Designing a minibinder for the UPF0125 protein GXP23_05470

The surface that the binder covers runs from the strands and loops of the target's folded body to a helix near its C-terminus, and it mixes hydrophobic side chains with basic ones. The target is the UPF0125 protein GXP23_05470 from Gammaproteobacteria, possibly just one domain of it, and the binder is a helical miniprotein of 69 residues.

Target sequence: MSDLSNYSSKDATTIHVEVIFALPDEQTVIEVELPGQATVDDAIRQSKIMEKYPEIDLEINKTGIFGKLTKRDTVLHPDDRVEIYRPLIADPKAIRKQRAKIRGKLKDY

Starting binder: SLEEAAEEAQKALPEKAFREIALAMRAASNPAGALEVMLEALIKERVSKRRVRRVMRRGFRLFGLPPPN

Predicted complex (target, then binder):
Amino acid sequence: MSDLSNYSSKDATTIHVEVIFALPDEQTVIEVELPGQATVDDAIRQSKIMEKYPEIDLEINKTGIFGKLTKRDTVLHPDDRVEIYRPLIADPKAIRKQRAKIRGKLKDY
Amino acid sequence: SLEEAAEEAQKALPEKAFREIALAMRAASNPAGALEVMLEALIKERVSKRRVRRVMRRGFRLFGLPPPN
Repeated sequence: MSDLSNYSSKDATTIHVEVIFALPDEQTVIEVELPGQATVDDAIRQSKIMEKYPEIDLEINKTGIFGKLTKRDTVLHPDDRVEIYRPLIADPKAIRKQRAKIRGKLKDY
Repeated sequence: SLEEAAEEAQKALPEKAFREIALAMRAASNPAGALEVMLEALIKERVSKRRVRRVMRRGFRLFGLPPPN
């Protein structure tokens, strides 16, 4: 078997994407290489991000690409960023503080 | 909802600007935090004051929150 017949022709048949879990204090970006017809779900599995963050449950956590909510069976393009989102939890004290800050910025604008 | 607020940000911002802030919006700990991220991007992109106020009012409504005064 010659080393000329290896399958490392990835530039012709593979894509590179990123997978991230959207956290307020930590941004772990995992790069993955996938076949050209790979989906969001494929990227998440290949990244093994759920091993790092076992709290991820894809029946609860929504997913997207560059901030846009996207179904898990969506086919990826090169350089896509697959994002896993946390459920949003209301905090009345934090909301009141942030709303006041927004009011101030709107007045100044 | 956050999904609806992100759609409003996408409509109101150039695509490159939206992509730069989208993760921060999704990573926010509460709805007003996400709206603050959106507001800062709208101001940075020099979106008109009238449109910023309309988008922000709609954003608060999408979370069931009273808009700021």

None of these binders has been made or assayed, so every structure and outcome here is computed. Each round mutates the running best, initially the starting binder, and is compared with it.

Round 1. What happens when R46L and L65A change two binder loops?

Result: Predicted binding is greatly reduced. Arg46 only grazes target Tyr109, while Leu65 rests on target Ile95. The variant has no reliable pose, so its contacts are unknown. Shortening the leucine may remove useful hydrophobic packing, but the two mutations cannot be separated.

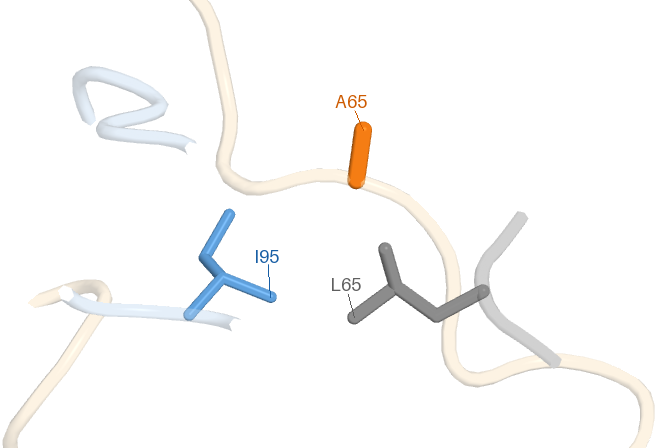
L65A near target Ile95, with the variant laid onto the earlier design's pose, the old side chain gray, the new one orange and target residues blue. Throughout, dashed lines are the polar contacts of just the one model drawn; a bond that most other predictions lack is treated as absent in the text.

Round 2. What does K49W do in the binder's fourth helix?

Result: Predicted binding is essentially unchanged. Lys49 lies against target Tyr109, and tryptophan reaches target Leu106 as well. Binder Arg53 meanwhile stops packing on that leucine, so the ring may simply trade one contact for another. Lys49 stays.

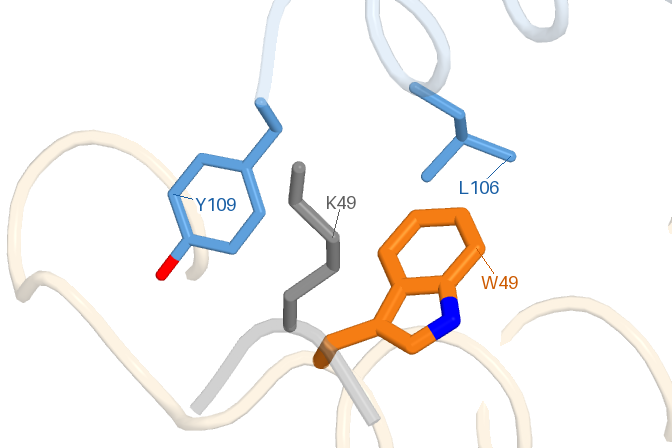
K49W with target Leu106 and Tyr109.

Round 3. How does L23D, in the second helix, fare?

Result: The variant is a much poorer predicted binder. Leu23 sits against target Ile20, Ala22, Gln27 and Glu83, and with aspartate no pose can be trusted. Burying a negative charge among hydrophobic groups and beside a glutamate is probably costly.

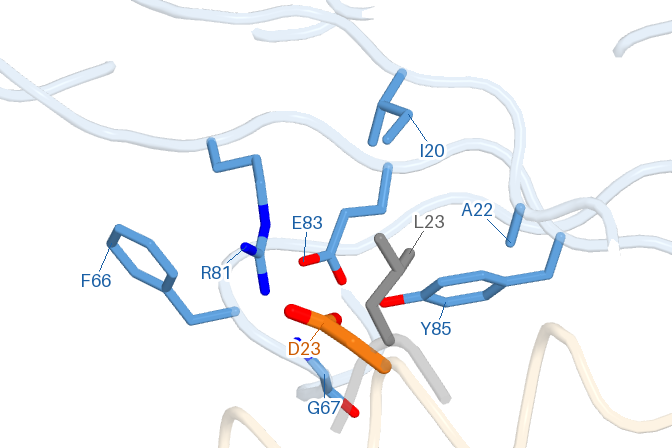
L23D, laid onto the earlier design's pose, with target residues including Ile20, Ala22 and Glu83.

Round 4. What follows from A32F in the third helix?

Result: Computed binding goes down. Ala32 fits against target Ile95 and Gln98, and phenylalanine extends to Arg99 and Ile102. However, binder Arg53, Met56 and Phe60 each lose packing on that target helix, suggesting that the ring wedges the surfaces apart.

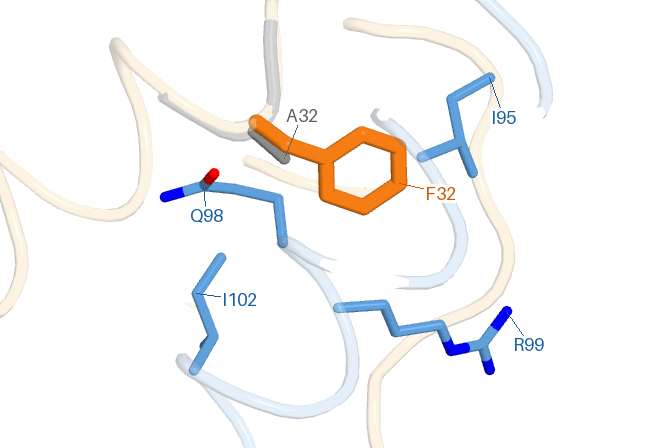
A32F with target Ile95, Gln98, Arg99 and Ile102.

Round 5. Does A6V, in the first helix, matter?

Result: Predicted binding is improved, and this becomes the running best. Both alanine and valine only brush target Gly67. Elsewhere, binder Phe18 now packs on target Lys68, and binder Glu36 hydrogen-bonds to target Gln98. The benefit looks indirect, perhaps from adjusted packing between the binder's helices.

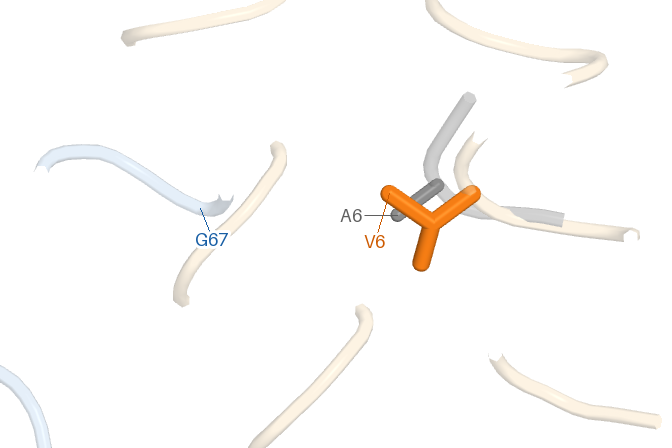
A6V near target Gly67.

Round 6. What do R19V and A22N do together in the second helix?

Result: The pair is predicted to impair binding. Val19 keeps the arginine's contact with target Phe66 and makes a backbone hydrogen bond to target Arg81. Asn22 packs on target Gly67, which alanine hardly reached. Yet binder Phe18 leaves target Lys68, and binder Arg26 loses packing on target Gly67 and Leu69. The fit along this loop may be disturbed by either mutation.

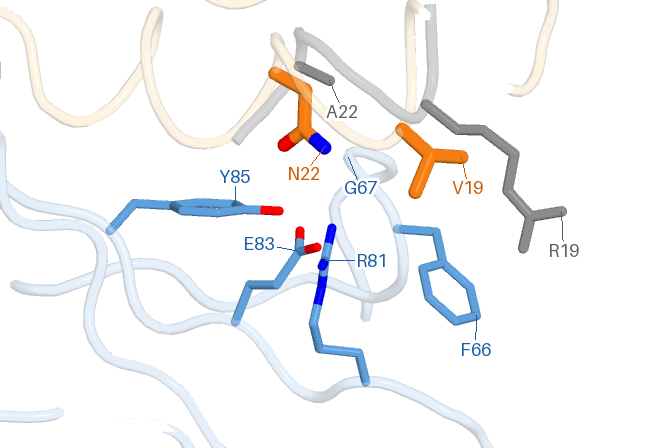
A22N and R19V with target residues including Phe66, Gly67 and Arg81.

Round 7. What is the effect of Q10E in the first helix?

Result: Computed binding stays about level. Gln10 barely meets target Lys68, whereas glutamate packs on it and forms a salt bridge. An exposed charge pair may earn little more than it pays to shed water. Gln10 is retained.

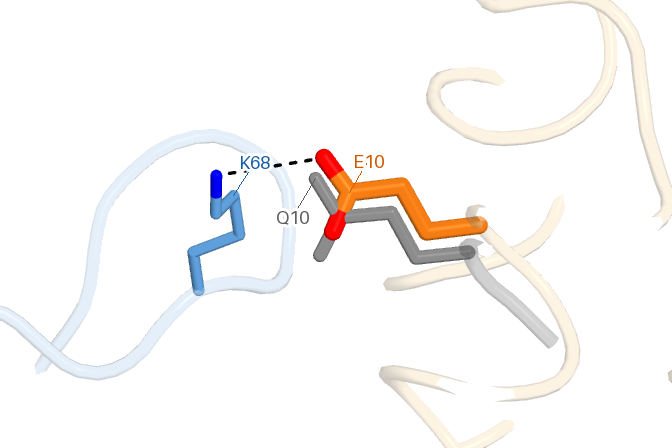
Q10E with target Lys68.

Round 8. And E40D, in the third helix?

Result: This is a better predicted binder and the new running best. Glutamate and aspartate both form a salt bridge with target Lys105, so the contacts do not explain the gain. The shorter side chain may give up less freedom in making it.

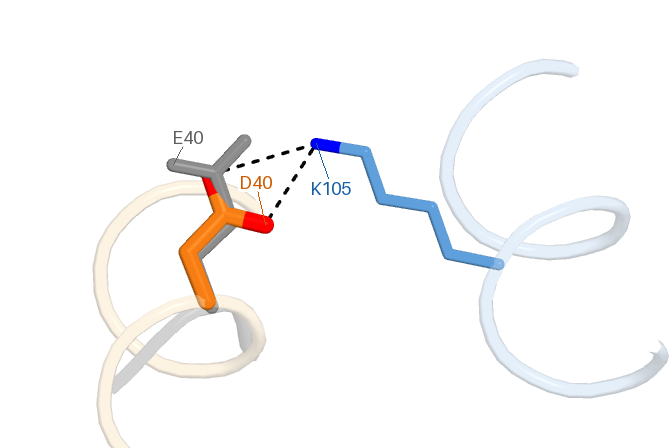
E40D with target Lys105.

Round 9. How does the binder respond to L39F with F60P?

Result: Predicted binding is reduced. In the third helix, Phe39 touches target Ile102, Lys105 and Leu106, just as leucine does. In the fourth, Phe60 covers target Arg99 and Ile102, but proline only skims the arginine. Lost packing and proline's tendency to break helices are plausible causes, though neither mutation is tested alone.

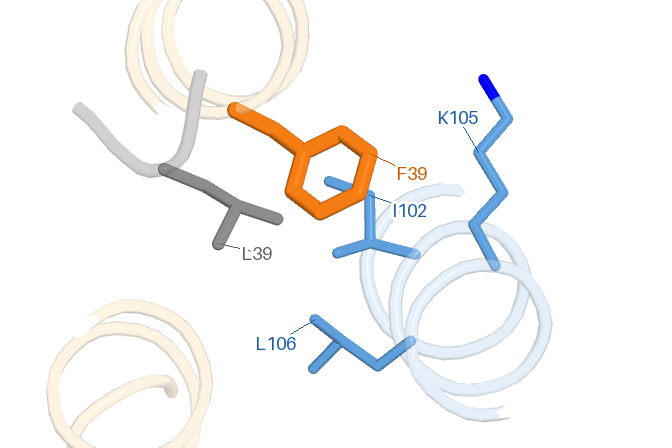
L39F with target Ile102, Lys105 and Leu106.

Round 10. What does A32Y do in the third helix?

Result: Computed binding goes down sharply. Like phenylalanine, tyrosine adds target Arg99 and Ile102 to the alanine's contacts. Binder Pro31 loses target Ile95, and binder Arg53 again stops packing on target Leu106. Both rings appear too bulky for this spot.

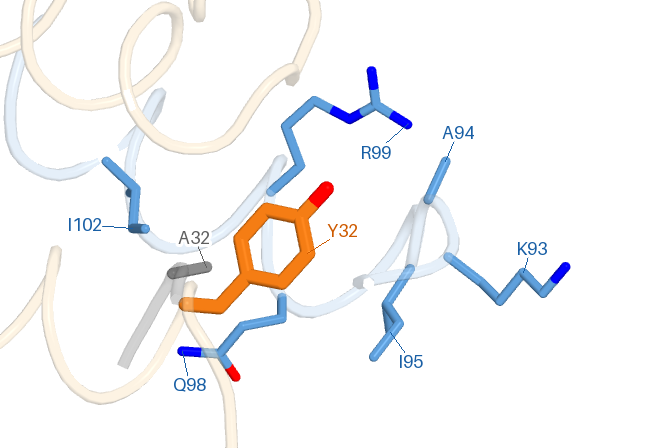
A32Y with target residues including Ile95, Gln98, Arg99 and Ile102.

Round 11. How does L23K compare with the running best?

Result: It is predicted to be very harmful. Leu23 now contacts target Ile20, Ala22, Arg81 and Glu83. Lysine keeps Ile20 and Glu83 but brings its positive charge close to Arg81, and binder Ala27 loses its backbone hydrogen bond to target Arg86. Since both charges fare badly, this site seems to need an uncharged, hydrophobic residue.

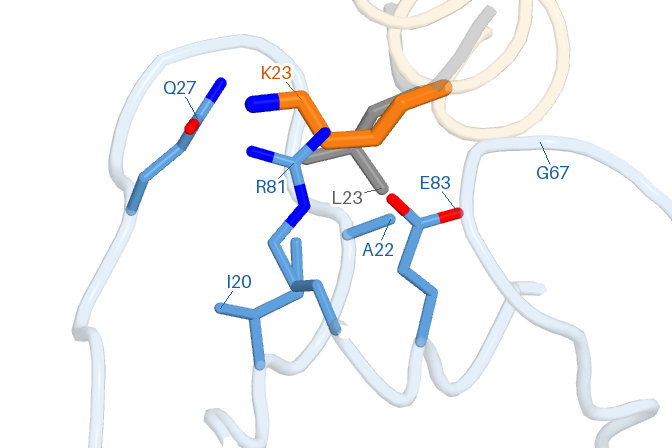
L23K with target residues including Ile20, Arg81 and Glu83.

Round 12. What comes of F60D in the fourth helix?

Result: The variant is a poorer predicted binder. Aspartate forms a salt bridge with target Arg99 but gives up the ring's packing on Arg99 and Ile102. Binder Leu65 also slips off target Ile95. As with proline, the missing hydrophobic bulk probably matters, and a charge pair does not replace it.

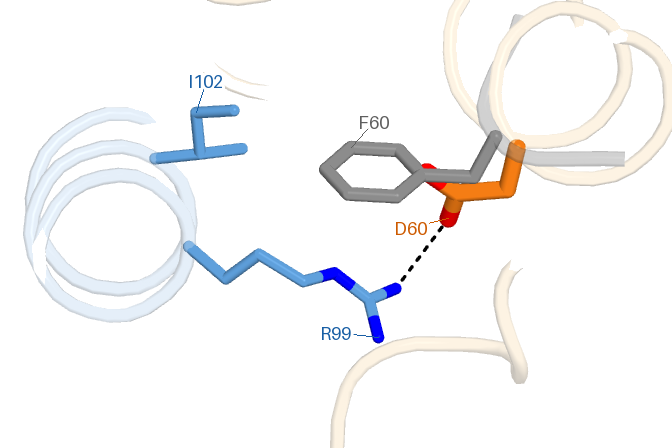
F60D with target Arg99 and Ile102.

Round 13. Does E36M, in the third helix, make a difference?

Result: The mutation is predicted to be harmless, with no clear gain. Glu36 hydrogen-bonds to target Gln98 and forms salt bridges with target Lys101 and Lys105. Methionine gives these up but still packs on both lysines and on target Ile102, so packing may count for as much as charge here. Glu36 remains.

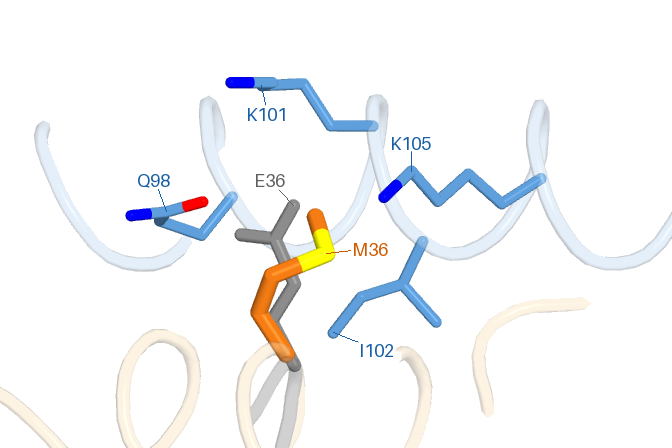
E36M with target Gln98, Lys101, Ile102 and Lys105.

Round 14. What about A22S in the second helix?

Result: Predicted binding is effectively unchanged. Ala22 makes only glancing contact with target Phe66 and Gly67, and serine does the same while also brushing target Arg81. Its hydroxyl finds no hydrogen-bond partner on the target. Ala22 is kept.

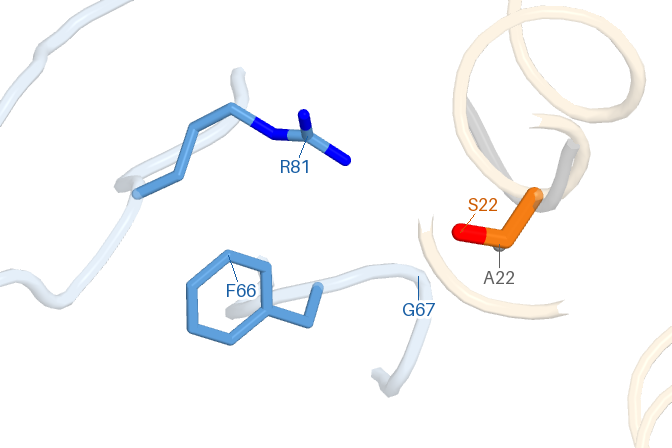
A22S near target Phe66, Gly67 and Arg81.

Round 15. What happens with G33A and L42M, both in the third helix?

Result: Computed binding goes up, and both mutations join the running best. Ala33 packs on target Gln98, which glycine scarcely touches, while Met42 stays as marginal to target Tyr109 as leucine. Alanine may fill a small gap and steady the helix, but the credit belongs to the pair.

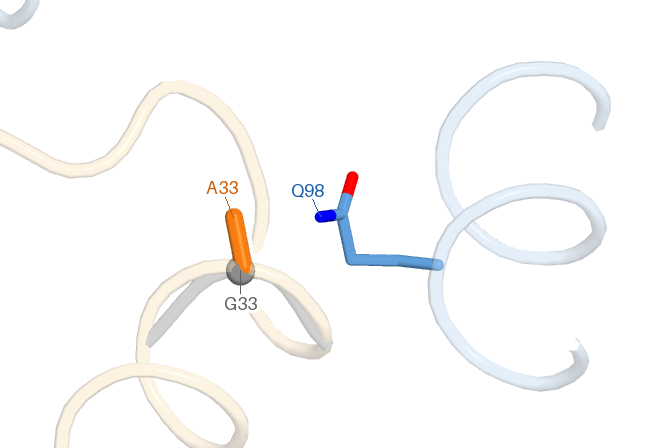
G33A with target Gln98.

Round 16. How do D40E and V52L fare together?

Result: They are predicted to be harmful. Glu40 keeps the salt bridge to target Lys105 and also packs on it. In the fourth helix, Leu52 adds target Leu106 to the valine's contact with target Tyr109. Farther off, binder Gln10 loses a hydrogen bond it has acquired with target Lys68. Undoing round 8 may account for some of the decline, leaving the effect of V52L uncertain.

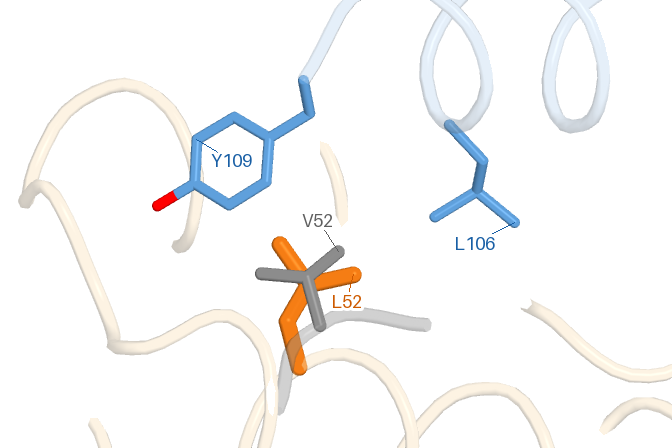
V52L with target Leu106 and Tyr109.

Round 17. What does I43H do in the third helix?

Result: Predicted binding is strongly reduced. Both side chains lie against target Tyr109, but binder Gln10 and Phe18 lose target Lys68, and binder Phe63 loses target Leu88. The flat, polar ring may fit less well than isoleucine and shift the binder, although the local contacts do not explain so large a drop.

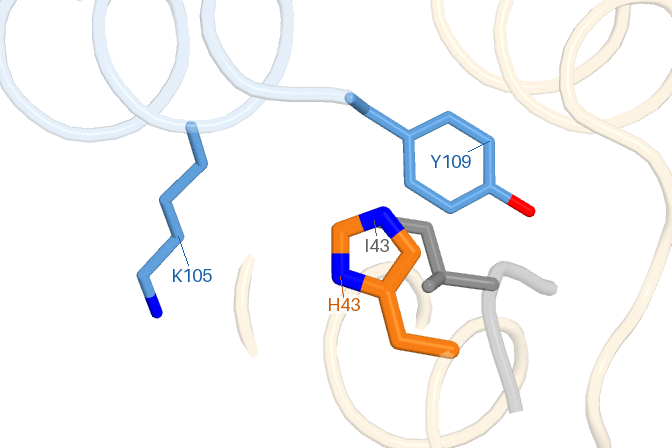
I43H with target Lys105 and Tyr109.

Round 18. What is the outcome of R26F in the second helix?

Result: This is a far poorer predicted binder. Arg26 hydrogen-bonds to the backbone of target Gly67 and packs on Gly67, Leu69 and Tyr85. Phenylalanine still touches Gly67 and Tyr85 but loses Leu69 and cannot donate the hydrogen bond. Neighboring contacts with target Lys68 also go, suggesting that the arginine anchors this loop.

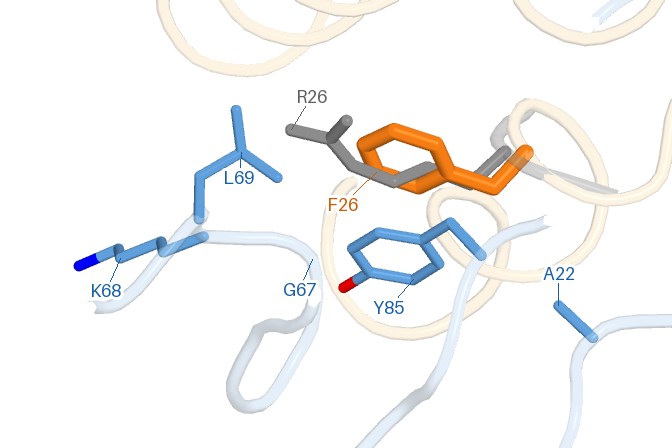
R26F with target residues including Gly67, Leu69 and Tyr85.

Round 19. How does L35D, in the third helix, turn out?

Result: It is predicted to impair binding. Neither leucine nor aspartate does more than graze target Ile102, yet binder Arg53 lets go of target Leu106 and binder Phe60 stops packing on target Arg99. Leu35 probably supports the binder's core, where a charge could unsettle the fourth helix.

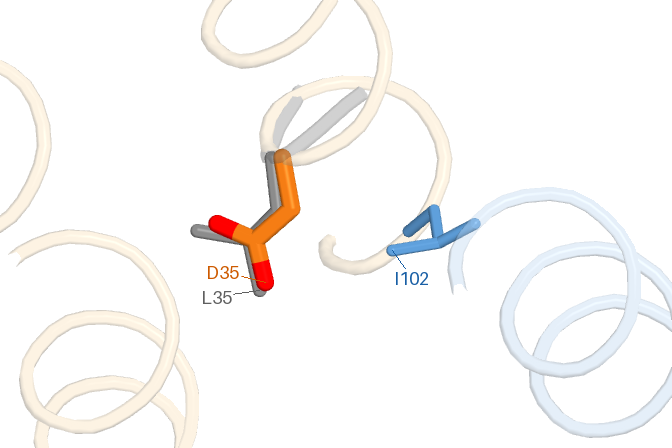
L35D near target Ile102.

The best design overall comes from round 15. It carries A6V, G33A, E40D and L42M, and is a far better predicted binder than the start, with a confidently modelled interface.

Final binder: SLEEAVEEAQKALPEKAFREIALAMRAASNPAAALEVMLDAMIKERVSKRRVRRVMRRGFRLFGLPPPN

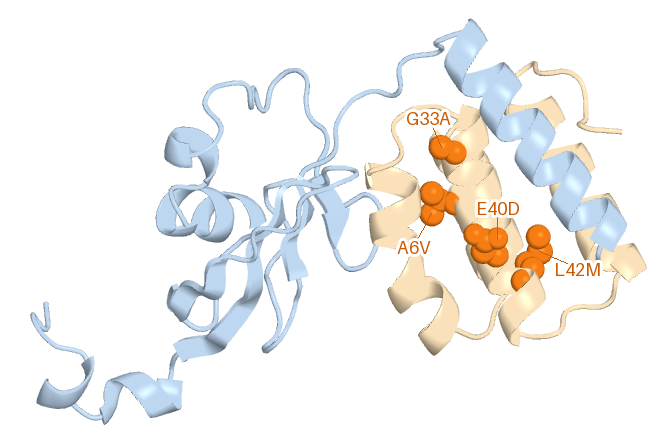
The final complex, with the target pale blue, the binder pale orange and the side chains that differ from the start as orange spheres.

On the target's folded body, the predictions favor a hydrophobic residue at binder position 23, against target Ile20 and Ala22, and an arginine at binder position 26 to reach the backbone of target Gly67. Along the target's helix, they favor a small side chain at binder position 32, hydrophobic bulk at 60 over target Arg99 and Ile102, and aspartate at 40 facing target Lys105. Binder Ile43 is worth keeping against target Tyr109, as is Leu35 behind the interface. Binder Val6 helps, as do Ala33 and Met42 as a pair, while positions 10, 22, 36 and 49 tolerate the single mutations tried.

The predictions argue against charges at binder positions 23 and 35, aromatic rings at 26 and 32, histidine at 43, and trading the packing of Phe60 for a salt bridge. Throughout, they favor modest changes that preserve the fit on both parts of the target over added contacts that displace existing ones.